# Antibody substitutions against the acetolactate synthase small subunit

The target was the small, regulatory subunit of acetolactate synthase, an enzyme of branched-chain amino acid synthesis. The site combined two helical stretches with neighbouring loops, and the binder was an antibody Fv. Every structure and binding outcome described here came from computational prediction, and none was measured.

Target sequence: MDQFQQYNHTPQRRVISLLVDNQNGVLARVASLFCRRGFNIDSLTVSATNDPAISRITVTLHGDEQALSQLLLQTERLEVTRQIFELDPAKSLQRELLLLKVACDNQNRAELREISAIYKAKIIDLSPDSMVFELTGKPDKIDAFLTMFNGYEILEQCRTGVTALERGGKHEHMQKPKQEVSESQFPLPGMHCPEA

Starting antibody: VH: EVQLQQSGAELVKPGSSVKISCKTSGDNVDYVRMNWVKQSHGKSLEWIGNILFLIGSTRYNQKFKGKATLTVDKSSSTAYIQLNSLTSEDSAVYYCARLEPLDPYTLIFKGFYWGQGTTLTVSS VL: DIVMTQSPASLSASVGDTVTITCRASEFISNFLTWYQQKQGGSPQLLVYAASNLGDAVPSRFSGSGSGTQFSLKINRLQPEDFGTYYCQHYRRFISAFGGGTKLEIK

Here is the predicted structure of the unmutated complex.
Amino acid sequence: MDQFQQYNHTPQRRVISLLVDNQNGVLARVASLFCRRGFNIDSLTVSATNDPAISRITVTLHGDEQALSQLLLQTERLEVTRQIFELDPAKSLQRELLLLKVACDNQNRAELREISAIYKAKIIDLSPDSMVFELTGKPDKIDAFLTMFNGYEILEQCRTGVTALERGGKHEHMQKPKQEVSESQFPLPGMHCPEA
Amino acid sequence: EVQLQQSGAELVKPGSSVKISCKTSGDNVDYVRMNWVKQSHGKSLEWIGNILFLIGSTRYNQKFKGKATLTVDKSSSTAYIQLNSLTSEDSAVYYCARLEPLDPYTLIFKGFYWGQGTTLTVSS
Amino acid sequence: DIVMTQSPASLSASVGDTVTITCRASEFISNFLTWYQQKQGGSPQLLVYAASNLGDAVPSRFSGSGSGTQFSLKINRLQPEDFGTYYCQHYRRFISAFGGGTKLEIK
């Protein structure tokens, strides 16, 4: 049976938030588990939280509900995982930063400036033959901005990946540290990543 | 899939003007830069110019400045070329052409998709 | 402006032949070169983009090669549907230039 034929439709982007112990090697363990389960990670951000012992990992990927639910259960069992949950777009704030370098000349510089103004991007570097834009926004805004450069010579592009928080005050995800799990039940074999 | 639909053939007299339309598919045409190309019978393709839907900015081949005027109407997703002071040398097929949407993840650019062409005949 | 010189201007060949069409740019254009096929009565259709990548649903008997200033389109085992006119195109910074075309006729 050809398993990848079941996945030829366009699955929706999913955003996962992890709170993990701030320890060496934690990111590698999480990434290995996601990769072993066949998920191709679109972006991953890691930062400290307001508690220096805890880091937040925000992962974006495409996948169906059942596969993702199993991935979340497996990741929750890691000793270092304090919490893991999928973010609901309607109940969360999601942001990404883009830096985009585009070739320009005297004939198209004004056009590029107008595009930047419309999308409220900042021009943060300008040379005789290039222009660099900075844009912060929701992933969809970043994607729409990039689409405007169809036909332009894009020299470099750098996206941070998504960072995200739930809306509102305290939430049910702010529960106690994760439950005790035997490490013998939770092996982390070598990583097998599909090519992106 | 990109689809371009041009207005029908035109038969006009010398000295007059004509306006040819090109409607493009898609939910959002802001990023679309519509190109126009002339092909005289038995001759090669000549690039006339282009126009960006978002702001109406244009670029013209120097040969066609004064002959051609490019405009867009975002609400109808339609680009236009107006040709003025027509002569028999303006008799040709006129094409619109555009790129497919940019994939923001791969940033790969492909070639143009073309309209079906509009035949313009300038005859007394 | 960049001038695209395409050769030959016409070419006669038989079904089953292999033919090569060339395109030369007056300046370095890296791989910003596209090949189109135009059949009689139709509009140009994409064959090859970025010098060597086949367009969607284009048969593998077509191949493009080259970079910089010299480019080629090769058609193996010509089929009856392959006869028509072929154009190369440079597109950079919104200025487009076309080659003069190559008319491929049945011998």

Residues are numbered sequentially along each chain, without an antibody numbering scheme. In the starting model, heavy-chain CDR-H1 and CDR-H2 met the target helices around Glu111 and Met148. CDR-H3 reached from target Asp143 to Gln157, while light-chain CDR-L3 lay against the target loop from Gly151 to Glu153. Each variant was built on, and compared with, the best design so far, called the parent sequence.

## Heavy-chain I55D/L99V with light-chain R93Y

With these substitutions, the antibody was predicted to bind less well. Heavy-chain Ile55 had rested on target Glu111 and Glu114, heavy-chain Leu99 had touched target Asn150, and light-chain Arg93 had formed a salt bridge with target Glu153. An aspartate beside the glutamates may have been repelled, but no reliable pose emerged to test that idea.

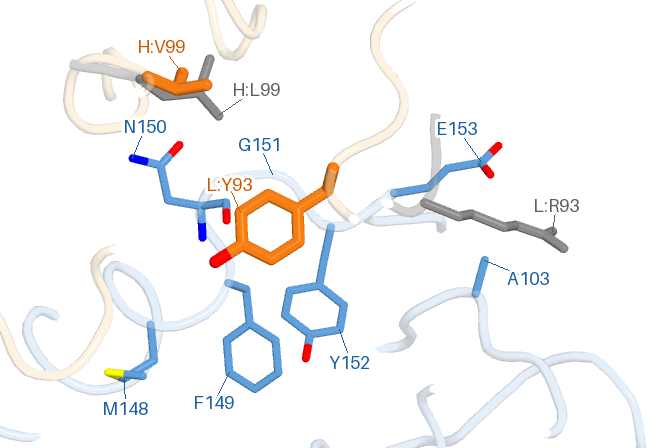
Light-chain R93Y and heavy-chain L99V are overlaid on the parent pose near target Asn150 and Glu153, with old side chains gray, new ones orange and target residues blue. Here and below, any dashes link polar atoms that lie close in one sampled model; a bond that most other predictions lack is treated as absent in the text.

## Heavy-chain L54N/F109L with light-chain Y91F/R92K

The computed result was a large loss of affinity. Heavy-chain Leu54 had covered target Ile118 and Met148, a nonpolar patch probably ill suited to asparagine, and heavy-chain Phe109 had lain against target Asn150 and Gly151. Light-chain Tyr91 had grazed target Gly151, and light-chain Arg92 had paired with target Glu153. The variant could not be placed with confidence, and no single cause stood out.

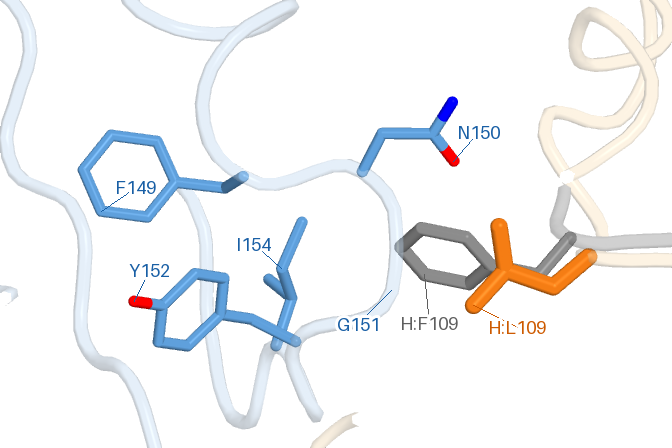
Heavy-chain F109L is overlaid on the parent pose near target Asn150 and Gly151.

## Heavy-chain L107F

Modelled with the target, L107F appeared a much weaker binder. Heavy-chain Leu107, in CDR-H3, had fitted against target Ile154 and Gln157. A rigid aromatic ring may have been too bulky there, although its position remained uncertain.

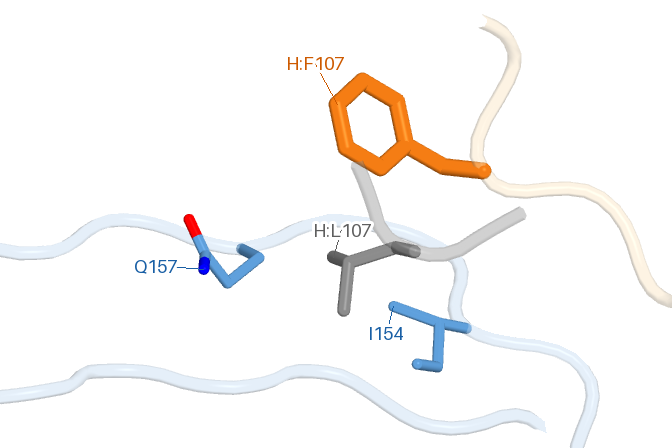
Heavy-chain L107F is overlaid on the parent pose beside target Ile154 and Gln157.

## Heavy-chain Y31G/I55L/T106Y

This variant was dropped, its predicted binding being far worse. Glycine removed the ring that heavy-chain Tyr31 had laid over target Thr147 and Met148, and leucine reshaped the side chain facing target Glu111 and Glu114. Heavy-chain Thr106 had made no lasting contact. Without a dependable pose, these effects could not be separated.

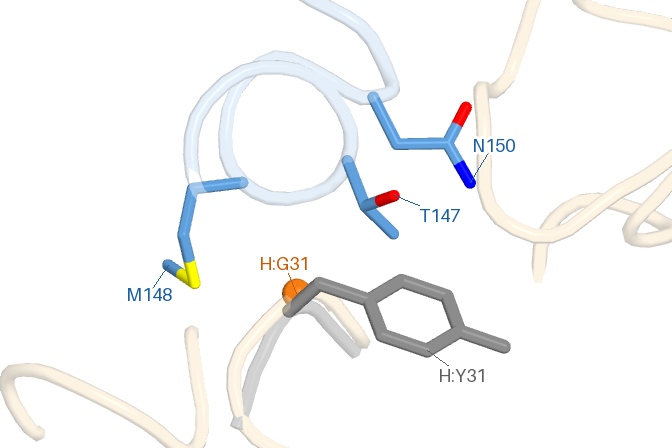
Heavy-chain Y31G is overlaid on the parent pose near target Thr147 and Met148.

## Heavy-chain S57R

The computed verdict on S57R was a severely impaired binder. Heavy-chain Ser57, in CDR-H2, had sat against target Glu111 and hydrogen-bonded to it. Arginine offered a complementary charge but yielded no convincing complex, suggesting that small size mattered more here.

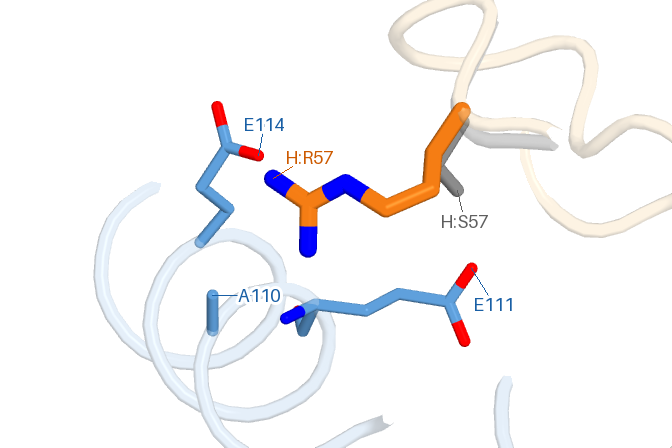
Heavy-chain S57R is overlaid on the parent pose near target Glu111 and Glu114.

## Heavy-chain L102Q/P104S/Y105D

With this set, the modelled association deteriorated sharply. In CDR-H3, Leu102 had contacted target Thr147 and Asn150, Pro104 had contacted target Asp143 and Leu146, and Tyr105 had hydrogen-bonded to target Arg13. The new contacts were unresolved, but losing so much nonpolar surface at once may have been costly.

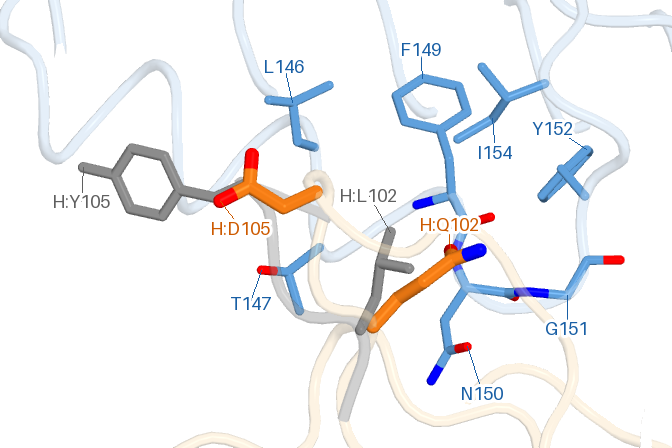
Heavy-chain Y105D/L102Q is overlaid on the parent pose near target Leu146, Thr147 and Asn150.

## Light-chain S30K

With S30K in place, predicted binding stayed about the same. Light-chain Ser30, in CDR-L1, had no persistent contact, whereas lysine reached target Glu153 to form a salt bridge. Meanwhile, heavy-chain Arg33 lost its hydrogen bond to target Tyr152, perhaps offsetting the gain. The substitution was not retained.

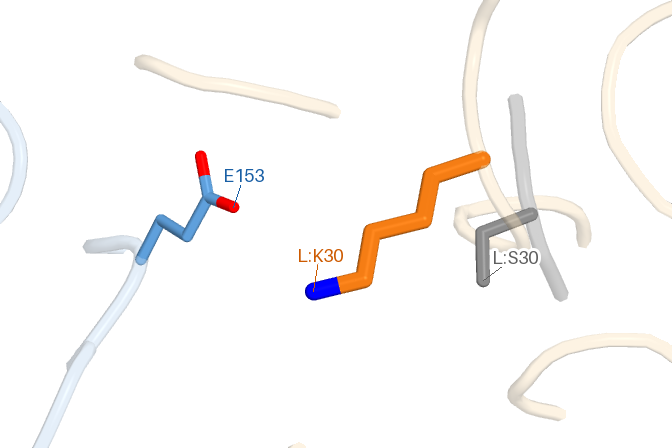
Light-chain S30K is shown with target Glu153.

## Heavy-chain I55V

The prediction for I55V was a steep fall in affinity. Valine shortened heavy-chain Ile55 by one carbon where it had met target Glu111 and Glu114. No trustworthy pose resulted, and the contacts did not explain so large an effect in this parent sequence.

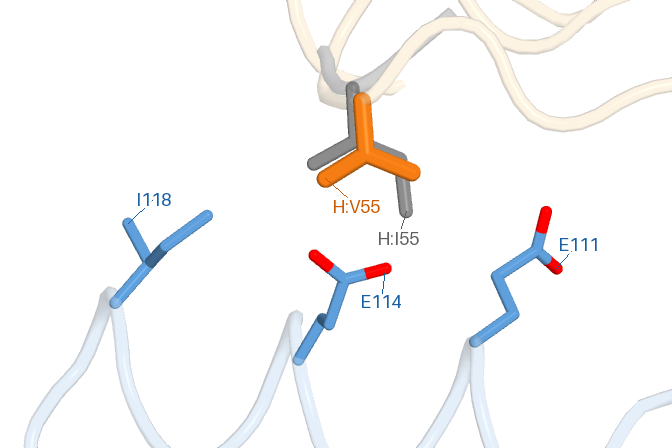
Heavy-chain I55V is overlaid on the parent pose near target Glu111, Glu114 and Ile118.

## Heavy-chain Y31N/L99N/L102A

In the model, this variant seemed a far weaker binder. The original heavy-chain residues had together covered target Thr147, Met148 and Asn150. Their shorter replacements may have left that surface poorly covered, though the binding arrangement was uncertain.

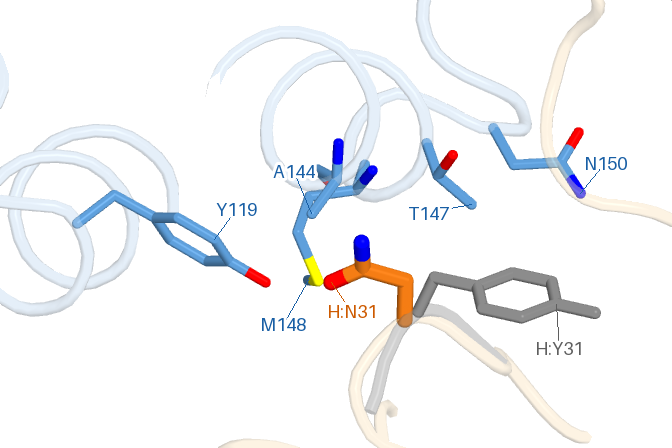
Heavy-chain Y31N is overlaid on the parent pose near target Thr147, Met148 and Asn150.

## Heavy-chain S57H with light-chain R92K/R93L

This combination was set aside with much poorer predicted binding. Histidine added bulk where heavy-chain Ser57 had hydrogen-bonded to target Glu111, and both light-chain arginines that had paired with target Glu153 were replaced. Either region could have been responsible, since no reliable pose was found.

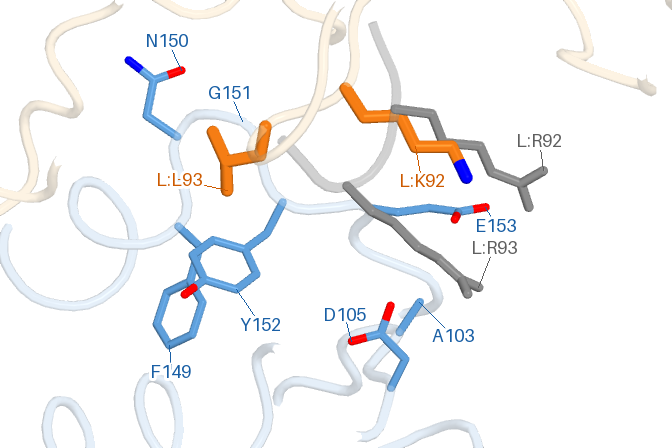
Light-chain R93L/R92K is overlaid on the parent pose near target Gly151, Tyr152 and Glu153.

## Heavy-chain Y105R

Y105R was computed to impair binding greatly. Heavy-chain Tyr105 had leaned on target Arg13 and hydrogen-bonded to it. Arginine may have brought like charges together in this parent sequence, but the model could not place it securely.

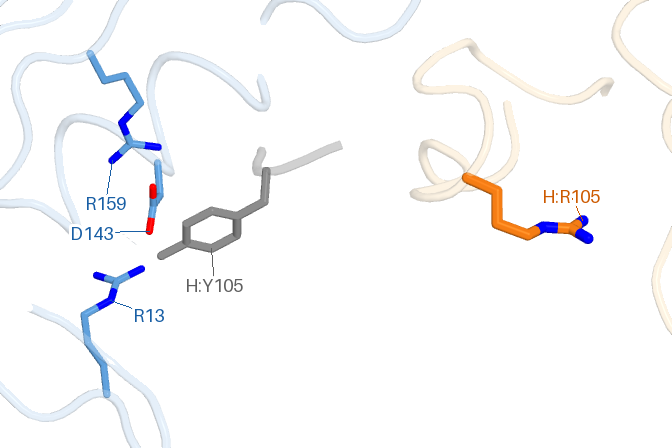
Heavy-chain Y105R is overlaid on the parent pose near target Arg13, Asp143 and Arg159.

## Heavy-chain L52I

With L52I, the predicted association weakened drastically. Heavy-chain Leu52, in CDR-H2, had nestled against target Glu111 and Met148. Isoleucine has the same volume but branches nearer the backbone, so the loss of a well-defined pose suggested sensitivity to shape.

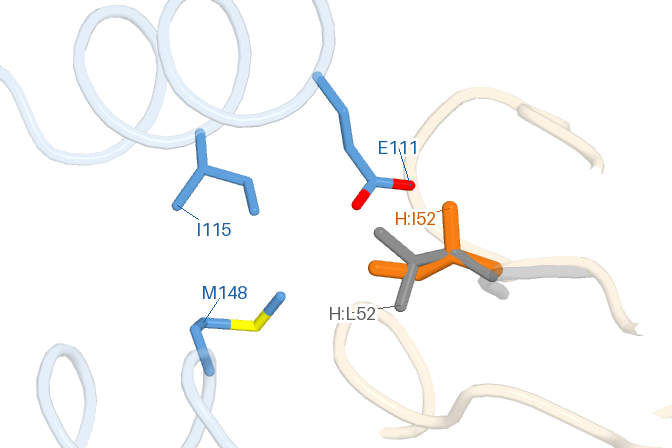
Heavy-chain L52I is overlaid on the parent pose beside target Glu111, Ile115 and Met148.

## Heavy-chain L99Q with light-chain R93N/F94N

With these substitutions, the antibody was predicted to bind far better, and the variant became the parent sequence. Light-chain Asn93 gave up the arginine's salt bridge to target Glu153 and made a backbone-to-backbone hydrogen bond with target Gly151. Light-chain Asn94 kept the phenylalanine's contacts with target Gly151 and Tyr152, while bonding to the backbone of target Asn150 and, through its own backbone, to Gly151. Heavy-chain Gln99 only brushed target Asn150 and Gly151.

Elsewhere, heavy-chain Leu52 gained contact with target Ile115, heavy-chain Tyr31 left target Met148, and heavy-chain Arg33 lost its bond to target Tyr152. Backbone pairing demands precise geometry and plausibly fixed CDR-L3 on the target loop, although no substitution was tested alone.

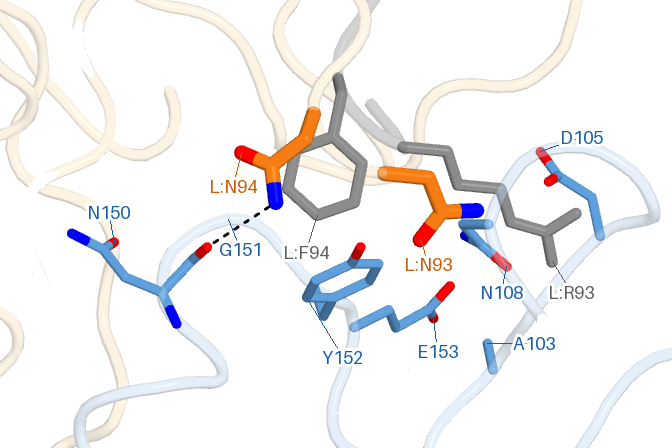
Light-chain F94N/R93N is shown with target Asn150, Gly151, Tyr152 and Glu153.

## Light-chain S30K in the new parent sequence

This time the computed result was a gain in affinity, and S30K was carried forward. Light-chain Lys30 again formed the salt bridge to target Glu153 that serine could not, and heavy-chain Gln99 gained a hydrogen bond to target Asn150. With light-chain Arg93 gone, another positive charge may have been more useful.

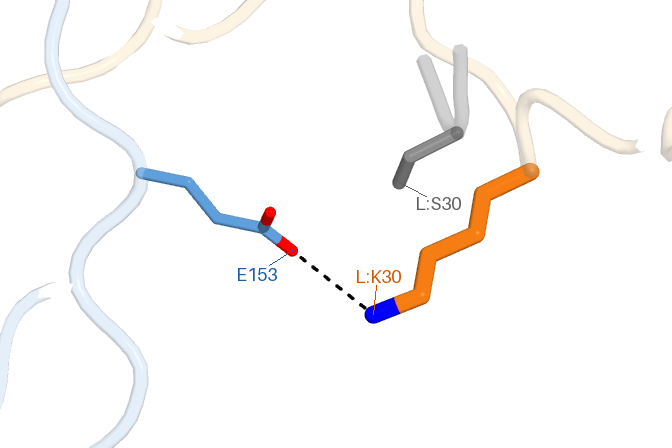
Light-chain S30K is shown beside target Glu153.

## Heavy-chain Y31H/I55V/P104V/Y105R

Modelled in the complex, this variant appeared a stronger binder and became the parent sequence. On the heavy chain, His31 only skimmed target Thr147 and Met148, where tyrosine had rested on Thr147. Val55 kept target Glu114 but lost Glu111, and Val104 preserved the proline's contacts with target Asp143 and Leu146. Tyr105 had by now only grazed target Arg13 and Asp143, and Arg105 lightly touched target His62 instead.

Heavy-chain Leu107 gained contact with target Leu146, and the bond from light-chain Asn94 to the target Asn150 backbone, apparently intermittent, returned. These shifts did not clearly explain the gain. I55V and Y105R had each fared very poorly alone, so their effects evidently depended on the surrounding sequence.

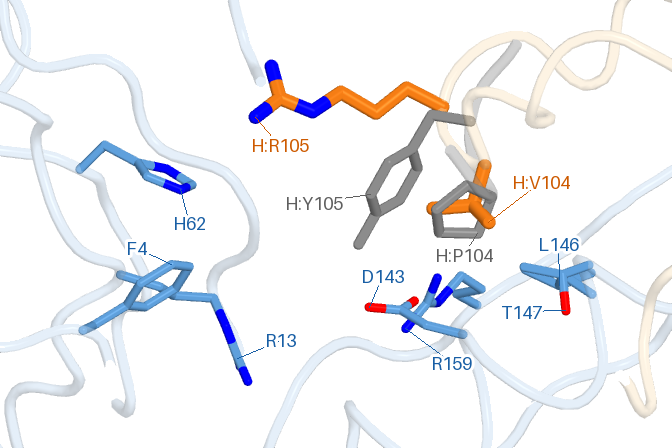
Heavy-chain P104V/Y105R is shown with target Arg13, His62, Asp143 and Leu146.

## Heavy-chain V29I/Q99L/E100P/L102F

This variant brought neither gain nor loss in predicted binding and was not kept. On the heavy chain, Phe102 extended the leucine's contact with target Asn150 to Leu146, Thr147, Phe149 and Ile154, and His31 settled on target Met148. Pro100 preserved the backbone bond to target Asn150, while position 29 still made no stable contact.

However, heavy-chain Leu99 lacked the glutamine's hydrogen bond to target Asn150, light-chain Asn94 lost its bond to that residue's backbone, and light-chain Tyr91 left target Gly151. Wider packing may have been cancelled by these losses.

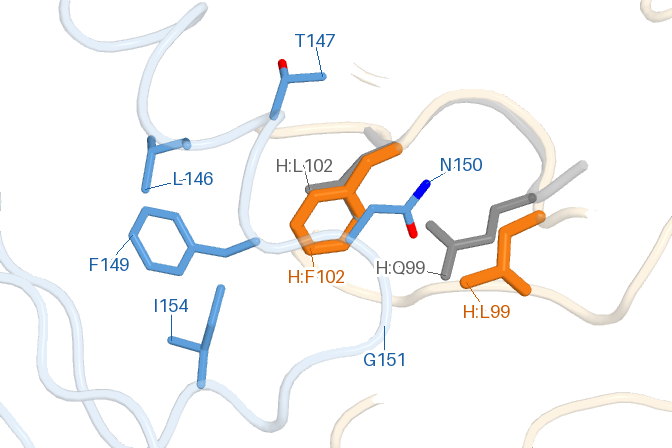
Heavy-chain L102F/Q99L is shown with target Leu146, Thr147, Phe149, Asn150 and Ile154.

## Heavy-chain L52Y/L102R with light-chain R92I

The computed verdict was a greatly impaired binder, and the parent sequence stood. Heavy-chain Tyr52 kept the leucine's contacts with target Glu111, Ile115 and Met148 and added a bond to the Met148 backbone. Heavy-chain His31 also gained contact with target Met148, but heavy-chain Leu54 lost it.

Heavy-chain Arg102 no longer held target Asn150, and light-chain Ile92 touched target Glu153 without a salt bridge. Light-chain Tyr91 left target Gly151, and light-chain Asn94 lost its bond to target Asn150. Together, these losses probably outweighed the additions.

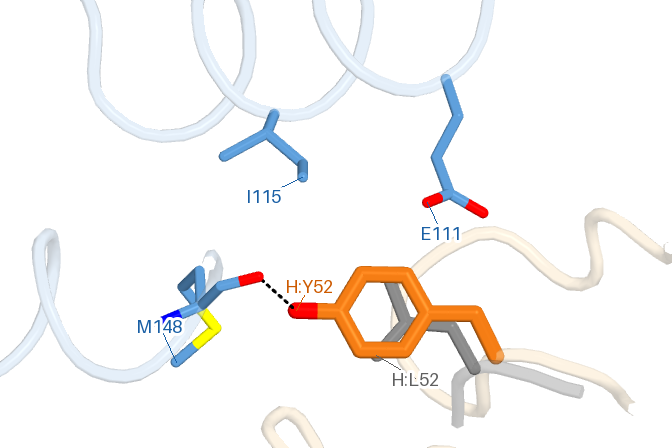
Heavy-chain L52Y is shown with target Glu111, Ile115 and Met148.

## What the predictions favored

The best design carried heavy-chain Y31H/I55V/L99Q/P104V/Y105R and light-chain S30K/R93N/F94N. It had a confidently modelled interface and was predicted to bind far better than the starting antibody.

Final antibody: VH: EVQLQQSGAELVKPGSSVKISCKTSGDNVDHVRMNWVKQSHGKSLEWIGNILFLVGSTRYNQKFKGKATLTVDKSSSTAYIQLNSLTSEDSAVYYCARQEPLDVRTLIFKGFYWGQGTTLTVSS VL: DIVMTQSPASLSASVGDTVTITCRASEFIKNFLTWYQQKQGGSPQLLVYAASNLGDAVPSRFSGSGSGTQFSLKINRLQPEDFGTYYCQHYRNNISAFGGGTKLEIK

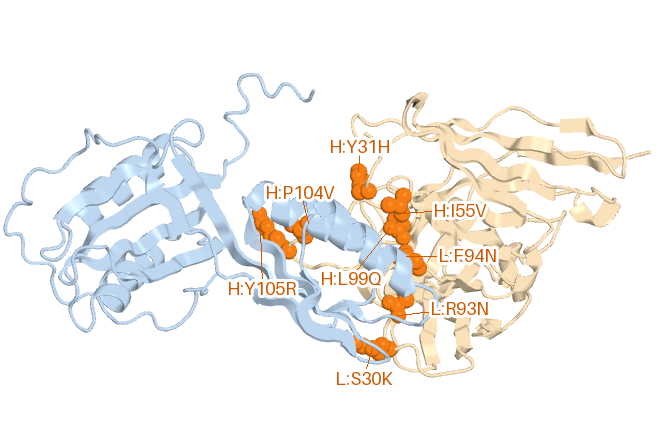
The final complex is shown with the target pale blue, the antibody pale orange and the substituted side chains as orange spheres.

At the target loop from Asn150 to Glu153, the predictions favored backbone hydrogen bonding, supplied by asparagines at light-chain 93 and 94, in combination with glutamine at heavy-chain 99. They also favored positive partners for the target's acidic residues: light-chain Lys30 and Arg92 for Glu153, heavy-chain Arg33 for Glu111, and heavy-chain Arg59 for Asp105. The last two pairings persisted but were never tested by substitution.

On the nonpolar surfaces, the favored design kept heavy-chain Leu52 and Leu54 against target Met148 and nearby isoleucines, and heavy-chain Leu107 against target Leu146 and Ile154. Heavy-chain 102 appeared to suit leucine or phenylalanine, and heavy-chain 57 a small serine.

The predictions argued against isoleucine at heavy-chain 52, phenylalanine at 107 and bulk at 57, and every combination replacing light-chain Arg92 fared poorly. Extra contacts alone did not ensure better predicted binding, and a substitution disfavored in one parent sequence could be accepted in another.